Target, Immunity protein 63 domain-containing protein from Paenibacillus: MIYHANQIIEKITTLLQKTTIYDQQHHMKWVRAPFFDQEPFELSPYVQITDEGYVLQMYERNVQMLNKLTTDVDDVVYWILEDTIQLILHTDRLQRQQDSSYTARDEISIEEQANQAFSEIGGIYEQWHHQHRRSTLETP

Starting design, an 87-residue minibinder: SLAEIFYYAIWNLKRAARRGDAEELRRYKRYMVRYYKQVVEDLLEDSENSEEEKEEAEEEAEELKEVFEEFREKLEEAIEKAEEKER

The two are predicted to dock like this:
């Protein structure tokens, strides 16, 4: 069974809304981009939905780094969850680093914050995060 | 300013390299590249109100590109060094 982009996006946003870091108004664009952006930007996830399944694609400097077919929609959901959570956390850290009162000793690590976000999501996605399945999915 | 984000990141690159293994540094590169894209898009989108604002945004985007390319080059060197240590 092959799901439409909006069905997959709805599942991802429902899961992200369980986390304290997600803000639908500001972050929804990052959940949608992998399915609808027409111009590949390097190191960004792209998902092509075909009759045969989901093609996970990524480029760096116009070199295709990933072009992997999966029939499991949970691979897609997990992959975009990892990317979106990391993008939120890195963006938030960079914005705080511009603050003149910022001190690095007061920061919880990105890894710890990601672990917390996945614990709030739970289920197979939390398990796959701890198993480092992102690295497996992103191996061509 | 937007360029100051990357200038600050360059100044902290030595510390970031010491804290991370090669995989952590590759992840850092990935999201810094992604952040650069967002910053440039926001800059150009926000400037569409007048020709003067448009020209100023384009000049700032070109300056930001130079700082980002320097940052990326140095980060890629740090990744390569970390990969050599892991071998």
């Amino acid at each position: 069974m092959i799901y439409h982009a909006n069905q997959i996006i709805e599942k991802i946003t429902t899961l992200l809304q369980k986390t304290t870091i997600y803000d639908q108004q500001h972050h929804m664009k990052w959940v949608r981009a992998p399915f609808f952006d027409q111009e590949p930007f390097e190191l960004s996830p792209y998902v092509q939905i075909t009759d045969e399944g989901y093609v996970l694609q990524m480029y760096e400097r116009n070199v295709q780094m990933l072009n992997k077919l999966t029939t499991d929609v949970d691979d897609v959901v997990y992959w975009i969850l990892e990317d979106t959570i990391q993008l939120i956390l890195h963006t938030d850290r960079l914005q705080r680093q511009q603050d003149s009162s910022y001190t690095a000793r007061d920061e919880i690590s990105i890894e710890e914050q990601a672990n917390q976000a996945f614990s709030e999501i739970g289920g197979i996605y939390e398990q796959w995060h701890h198993q480092h399945r992102r690295s497996t999915l992103e191996t061509p | 300013s937007l360029a100051e984000i990357f200038y600050y990141a360059i100044w902290n690159l030595k510390r970031a390299a010491r804290r991370g293994d090669a995989e952590e540094l590759r992840r850092y590169k990935r999201y810094m590249v992604r952040y650069y894209k967002q910053v440039v898009e926001d800059l150009l989108e926000d400037s569409e109100n007048s020709e003067e604002e448009k020209e100023e945004a384009e000049e700032e985007a070109e300056e930001l590109k130079e700082v980002f390319e320097e940052f990326r080059e140095k980060l890629e060197e740090a990744i390569e060094k970390a990969e050599e240590k892991e071998r």

The site combines the target's nonpolar Trp30, Phe41, Leu43, Leu87 and Leu94 with its acidic Glu42, Glu60, Asp83 and Glu138 and basic Arg61 and Arg134. The binder meets it mainly through helix 2, with helices 1 and 3 at the edges. All structures and changes in binding described here are computed, not measured. The starting design is the initial reference.

With arginine in place of binder Tyr8, much predicted affinity is lost. The tyrosine rests against target Gln97, but the mutant cannot be placed reliably, so the cause is unclear.

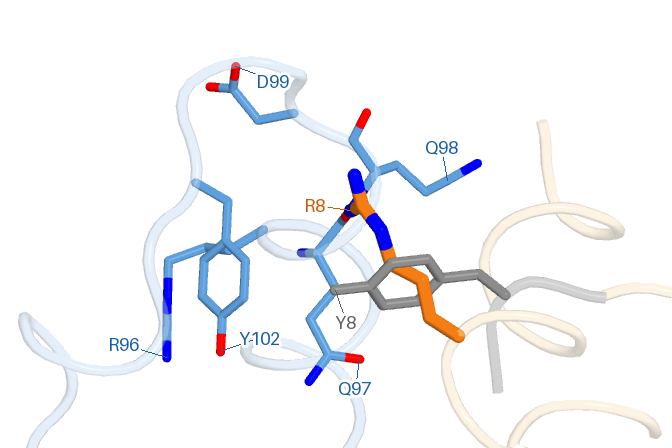
Arginine (orange) in place of Tyr8 (gray), laid onto the reference pose near target Gln97 and Tyr102 (blue). Dashes in these pictures mark polar contacts in a single prediction; the text follows the consensus of the predictions, so the two can differ.

In the mutant with tyrosine in place of binder Arg30, the modelled interaction is greatly weakened. Tyrosine still touches target Leu43 and hydrogen-bonds to Asp83, but cannot keep the salt bridges to Asp83 and Glu138, suggesting that the charge matters.

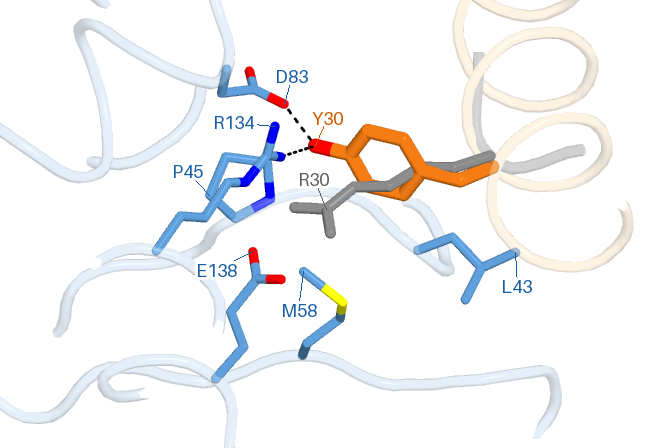
Tyrosine in place of Arg30, with target Leu43, Asp83 and Glu138.

With phenylalanine in place of binder Arg34, the design is predicted to hold the target more tightly and becomes the reference. The pose shifts, and polar bonds to target Ser44 and Asp83 give way to a ring lying against Trp30 and Leu87. That nonpolar surface probably suits an uncharged side chain.

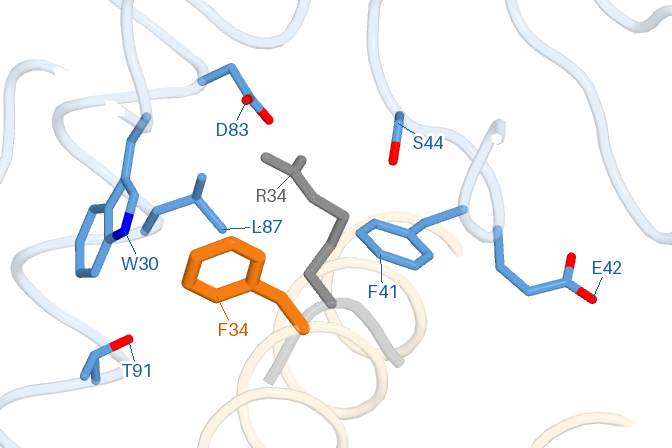
Phenylalanine in place of Arg34, with target Trp30, Asp83 and Leu87.

Arginine in place of binder Lys29 costs much predicted affinity. The salt bridges to target Glu42 and Glu60 survive, but packing against Glu42 goes, as does binder Arg26's bridge to Glu60. The bulkier charged group may disturb its neighbours.

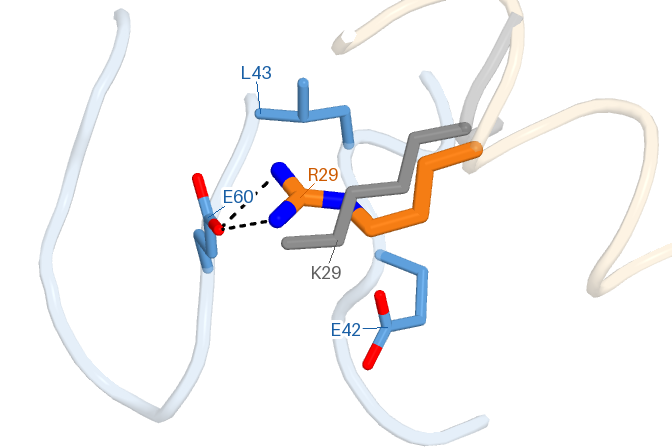
Arginine in place of Lys29, with target Glu42 and Glu60.

With tryptophan in place of binder Phe34, the computed interaction is weakened. Both rings meet target Trp30 and Leu87, so the contacts offer no explanation, though the larger ring may fit less well.

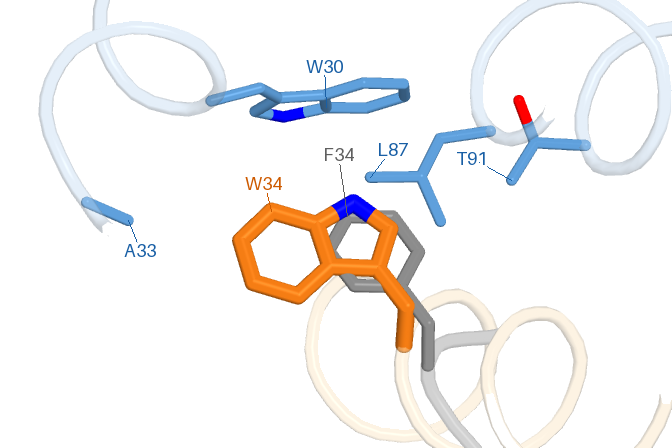
Tryptophan in place of Phe34, with target Trp30 and Leu87.

With tryptophan in place of Arg30, isoleucine in place of Arg72 and valine in place of Glu76, the binder is expected to hold far more loosely. Tryptophan adds contact with target Phe41 and Pro45, but the edits remove salt bridges to Asp83, Glu42 and Arg61, respectively. Their individual costs cannot be separated.

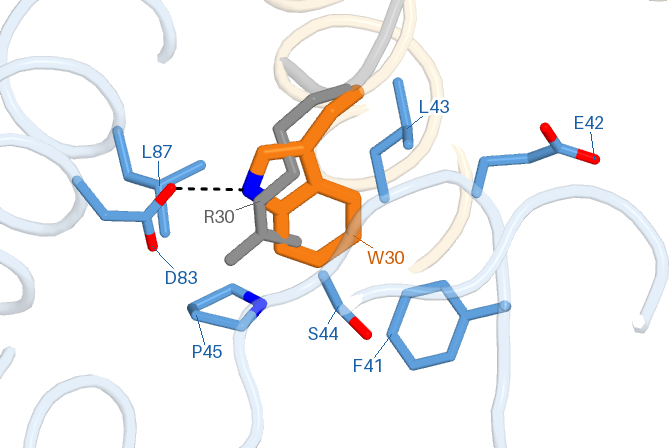
Tryptophan in place of Arg30, with target Phe41, Pro45 and Asp83.

Lysine in place of binder Arg27 lowers predicted affinity. Both side chains lie against target Arg134 and pair with Glu138, leaving the loss largely unexplained, although binder Arg26 again loses its bridge to target Glu60.

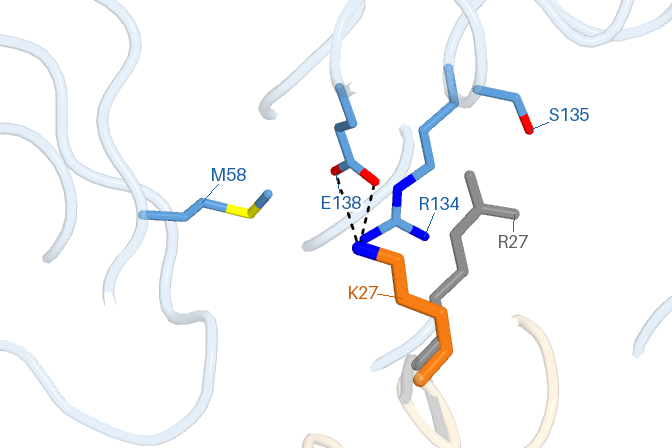
Lysine in place of Arg27, with target Arg134 and Glu138.

With tyrosine in place of binder Arg72, the modelled interaction is preserved, and the reference stays. A hydrogen bond and packing replace the salt bridge to target Glu42, and the positive charge beside target Arg61 disappears. These effects may balance.

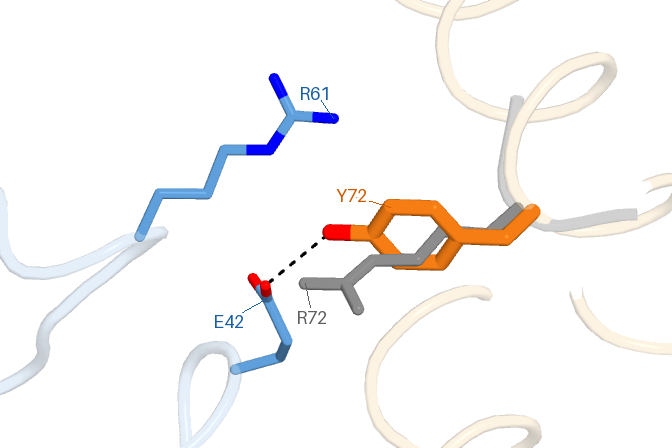
Tyrosine in place of Arg72, with target Glu42 and Arg61.

With serine in place of Glu23, arginine in place of Val33 and tryptophan in place of Lys37, the binder's predicted hold is far looser. Position 23 loses target Ser135, and binder Arg72 loses its bridge to target Glu42. Both larger side chains touch target Phe41 and may crowd that loop, but no edit is tested alone.

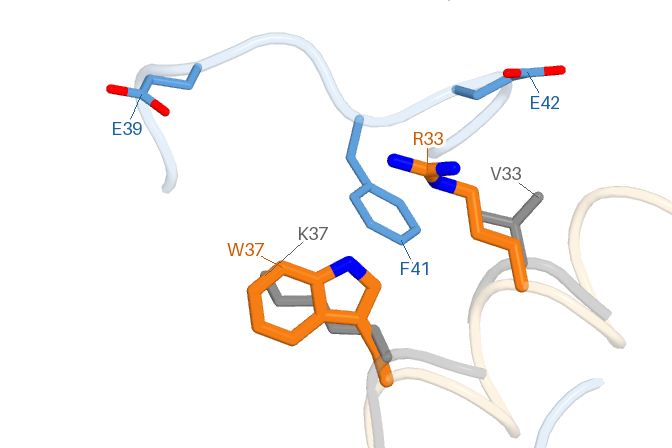
Arginine in place of Val33 and tryptophan in place of Lys37, with target Phe41 and Glu42.

Isoleucine in place of binder Leu2, lysine in place of Glu23 and valine in place of Arg27 together cut predicted affinity sharply. Position 2 still touches target Gln98, and position 23 still hydrogen-bonds to Ser135. Valine reaches neither Arg134 nor Glu138, a plausible but unproven cause.

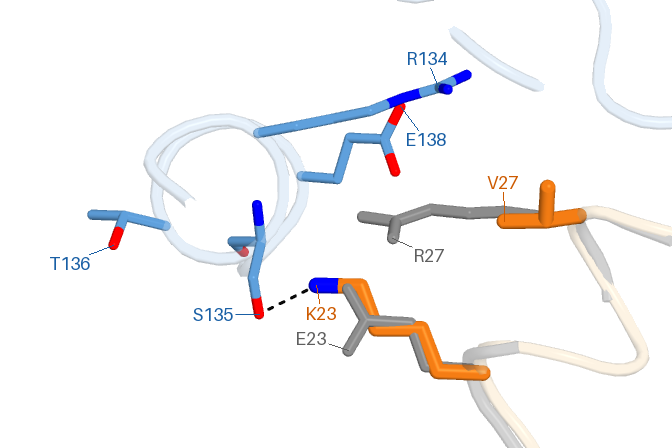
Lysine in place of Glu23 and valine in place of Arg27, with target Arg134, Ser135 and Glu138.

With alanine in place of binder Tyr35, the computed interaction is about unchanged, and the edit is not kept. The hydrogen bond to target Gln98 goes, but the pose shifts. Alanine sits against target His90, Thr91 and Leu94 while binder Gln38 settles against target Trp30 and Thr91, perhaps compensating.

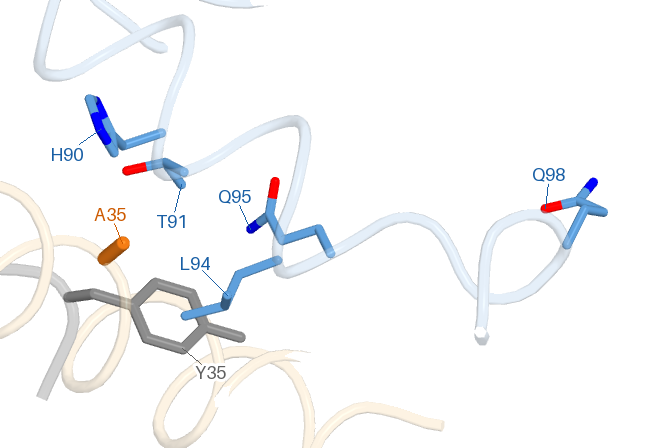
Alanine in place of Tyr35, with target Thr91, Leu94 and Gln98.

With leucine in place of Arg27, threonine in place of Tyr31 and tyrosine in place of Gln38, the binder is predicted to hold much more loosely. Leucine gives up the bridge to target Glu138, and threonine keeps His90 but loses Gln86, Leu87 and the hydrogen bond to Arg134. The new tyrosine's contacts with target Lys29 and Trp30 apparently cannot offset this.

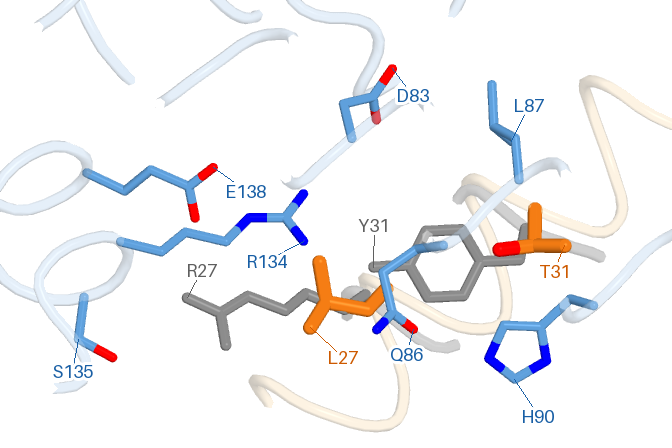
Leucine in place of Arg27 and threonine in place of Tyr31, with target His90, Arg134 and Glu138.

With tyrosine in place of binder Arg27, threonine in place of Tyr35 and tyrosine in place of Val39, predicted affinity falls steeply. Tyr39 lies against target Gln98, but Thr35 no longer bonds to it, and Tyr27 offers Glu138 only a neutral hydrogen bond. Since position 35 tolerates alanine, the lost charge is a reasonable suspect.

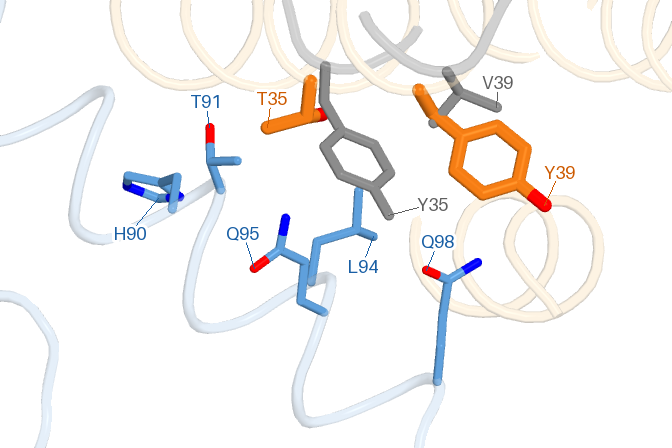
Threonine in place of Tyr35 and tyrosine in place of Val39, with target Leu94 and Gln98.

In the mutant with arginine in place of binder Lys29, valine in place of Phe34 and histidine in place of Tyr35, the modelled interaction is weakened. Valine retains target Trp30 and Leu87, and histidine retains the bond to Gln98, but arginine loses the bridge to Glu42. That edit is unfavorable alone and may contribute here.

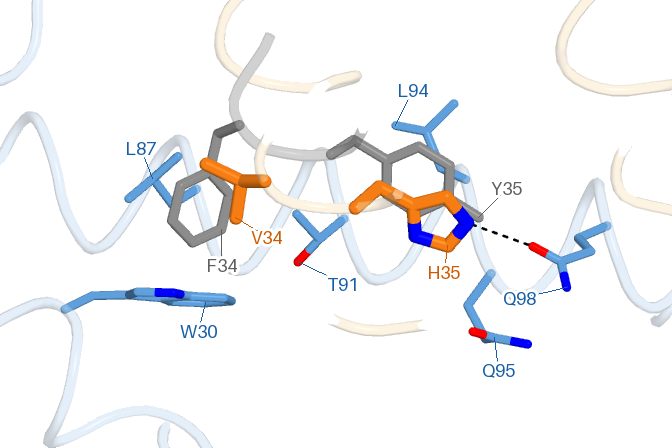
Valine in place of Phe34 and histidine in place of Tyr35, with target Trp30, Leu87 and Gln98.

With leucine in place of Arg30, histidine in place of Phe34 and isoleucine in place of Glu76, the binder's expected hold is far looser. Its position on the target is uncertain, so new contacts cannot be read. The edits remove the charged partners of target Asp83 and Arg61 and make position 34 more polar.

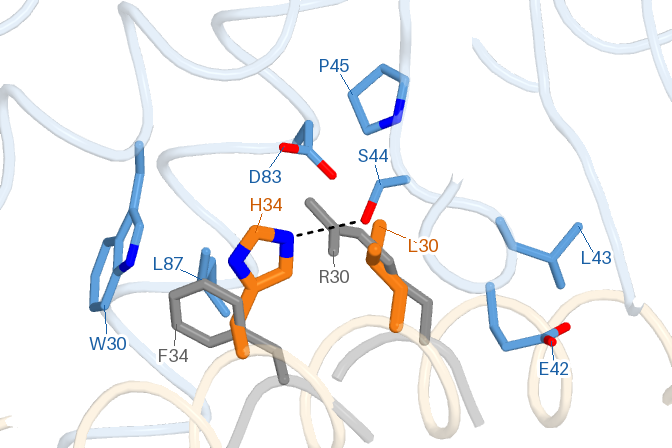
Leucine in place of Arg30 and histidine in place of Phe34, with target Trp30, Asp83 and Leu87.

With lysine in place of binder Ile5, arginine in place of Glu23 and methionine in place of Ala78, predicted affinity is gained, and this mutant becomes the reference. Arg23 removes a negative charge beside target Glu138 and trades a hydrogen bond to Ser135 for one to Thr139. Lys5 keeps contact with target Gln98, binder Ala9 gains target Leu94, Gln97 and Gln98, and Met78 makes no lasting contact. Relieved repulsion may help, but no edit can be credited alone.

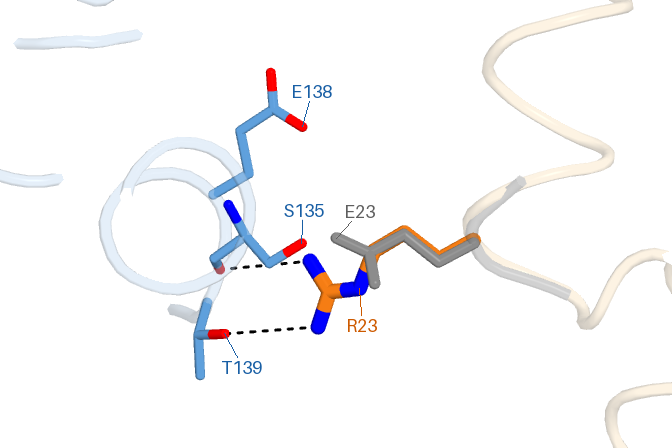
Arginine in place of Glu23, with target Ser135, Glu138 and Thr139.

With threonine in place of binder Tyr28, arginine in place of Phe34 and glutamate in place of Gln38, the computed interaction is much weakened. The pose shifts, position 28 loses target His90, and binder Arg23 leaves target Ser135 and Thr139. Arg34 exchanges target Trp30 for Ser44 and Asp83, while Glu38 pairs with target Lys29. The result fits the earlier preference for phenylalanine, although the other edits may share the cost.

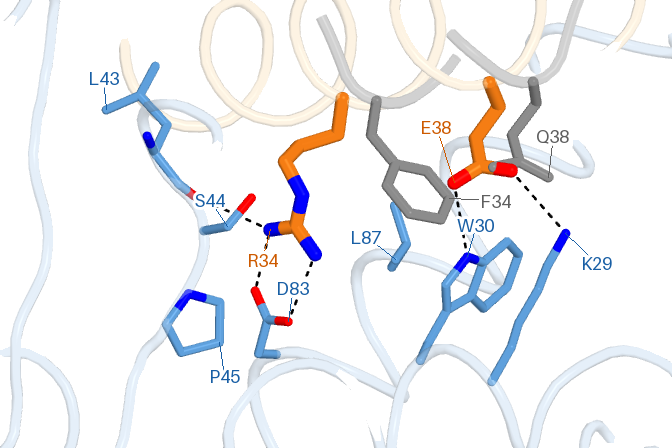
Arginine in place of Phe34 and glutamate in place of Gln38, with target Lys29, Trp30 and Asp83.

The best design carries Lys5, Arg23, Phe34 and Met78. It is predicted to bind far better than the start, through a confidently modelled interface.

Final sequence: SLAEKFYYAIWNLKRAARRGDARELRRYKRYMVFYYKQVVEDLLEDSENSEEEKEEAEEEAEELKEVFEEFREKLEEMIEKAEEKER

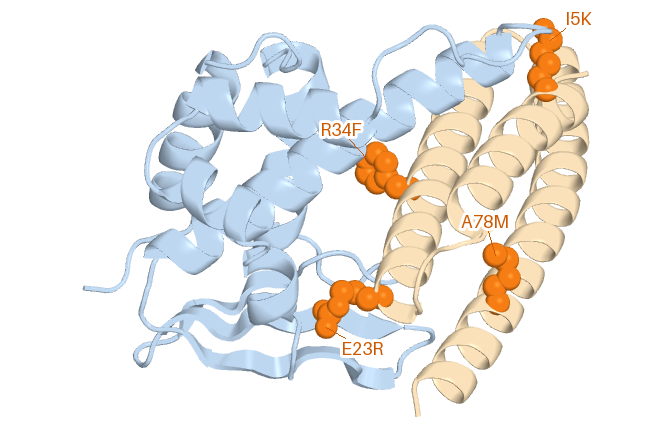
The final complex, with the target pale blue, the binder pale orange and the changed side chains as orange spheres.

For this target, the predictions favor a binder with phenylalanine at position 34, against target Trp30 and Leu87, and positive side chains nearby: Arg30 for target Asp83, Lys29 for Glu42 and Glu60, and Arg27 for Glu138. They also favor keeping binder Tyr8 beside target Gln97. Support for binder Tyr31 against target His90 and Arg134, and for the trio of Lys5, Arg23 and Met78, comes only from combined edits. Binder positions 35 and 72 are more tolerant, accepting alanine and tyrosine, respectively. The predictions argue against arginine or tryptophan at 34, removing the charge at 27 or 30, and even exchanging lysine and arginine at 27 or 29.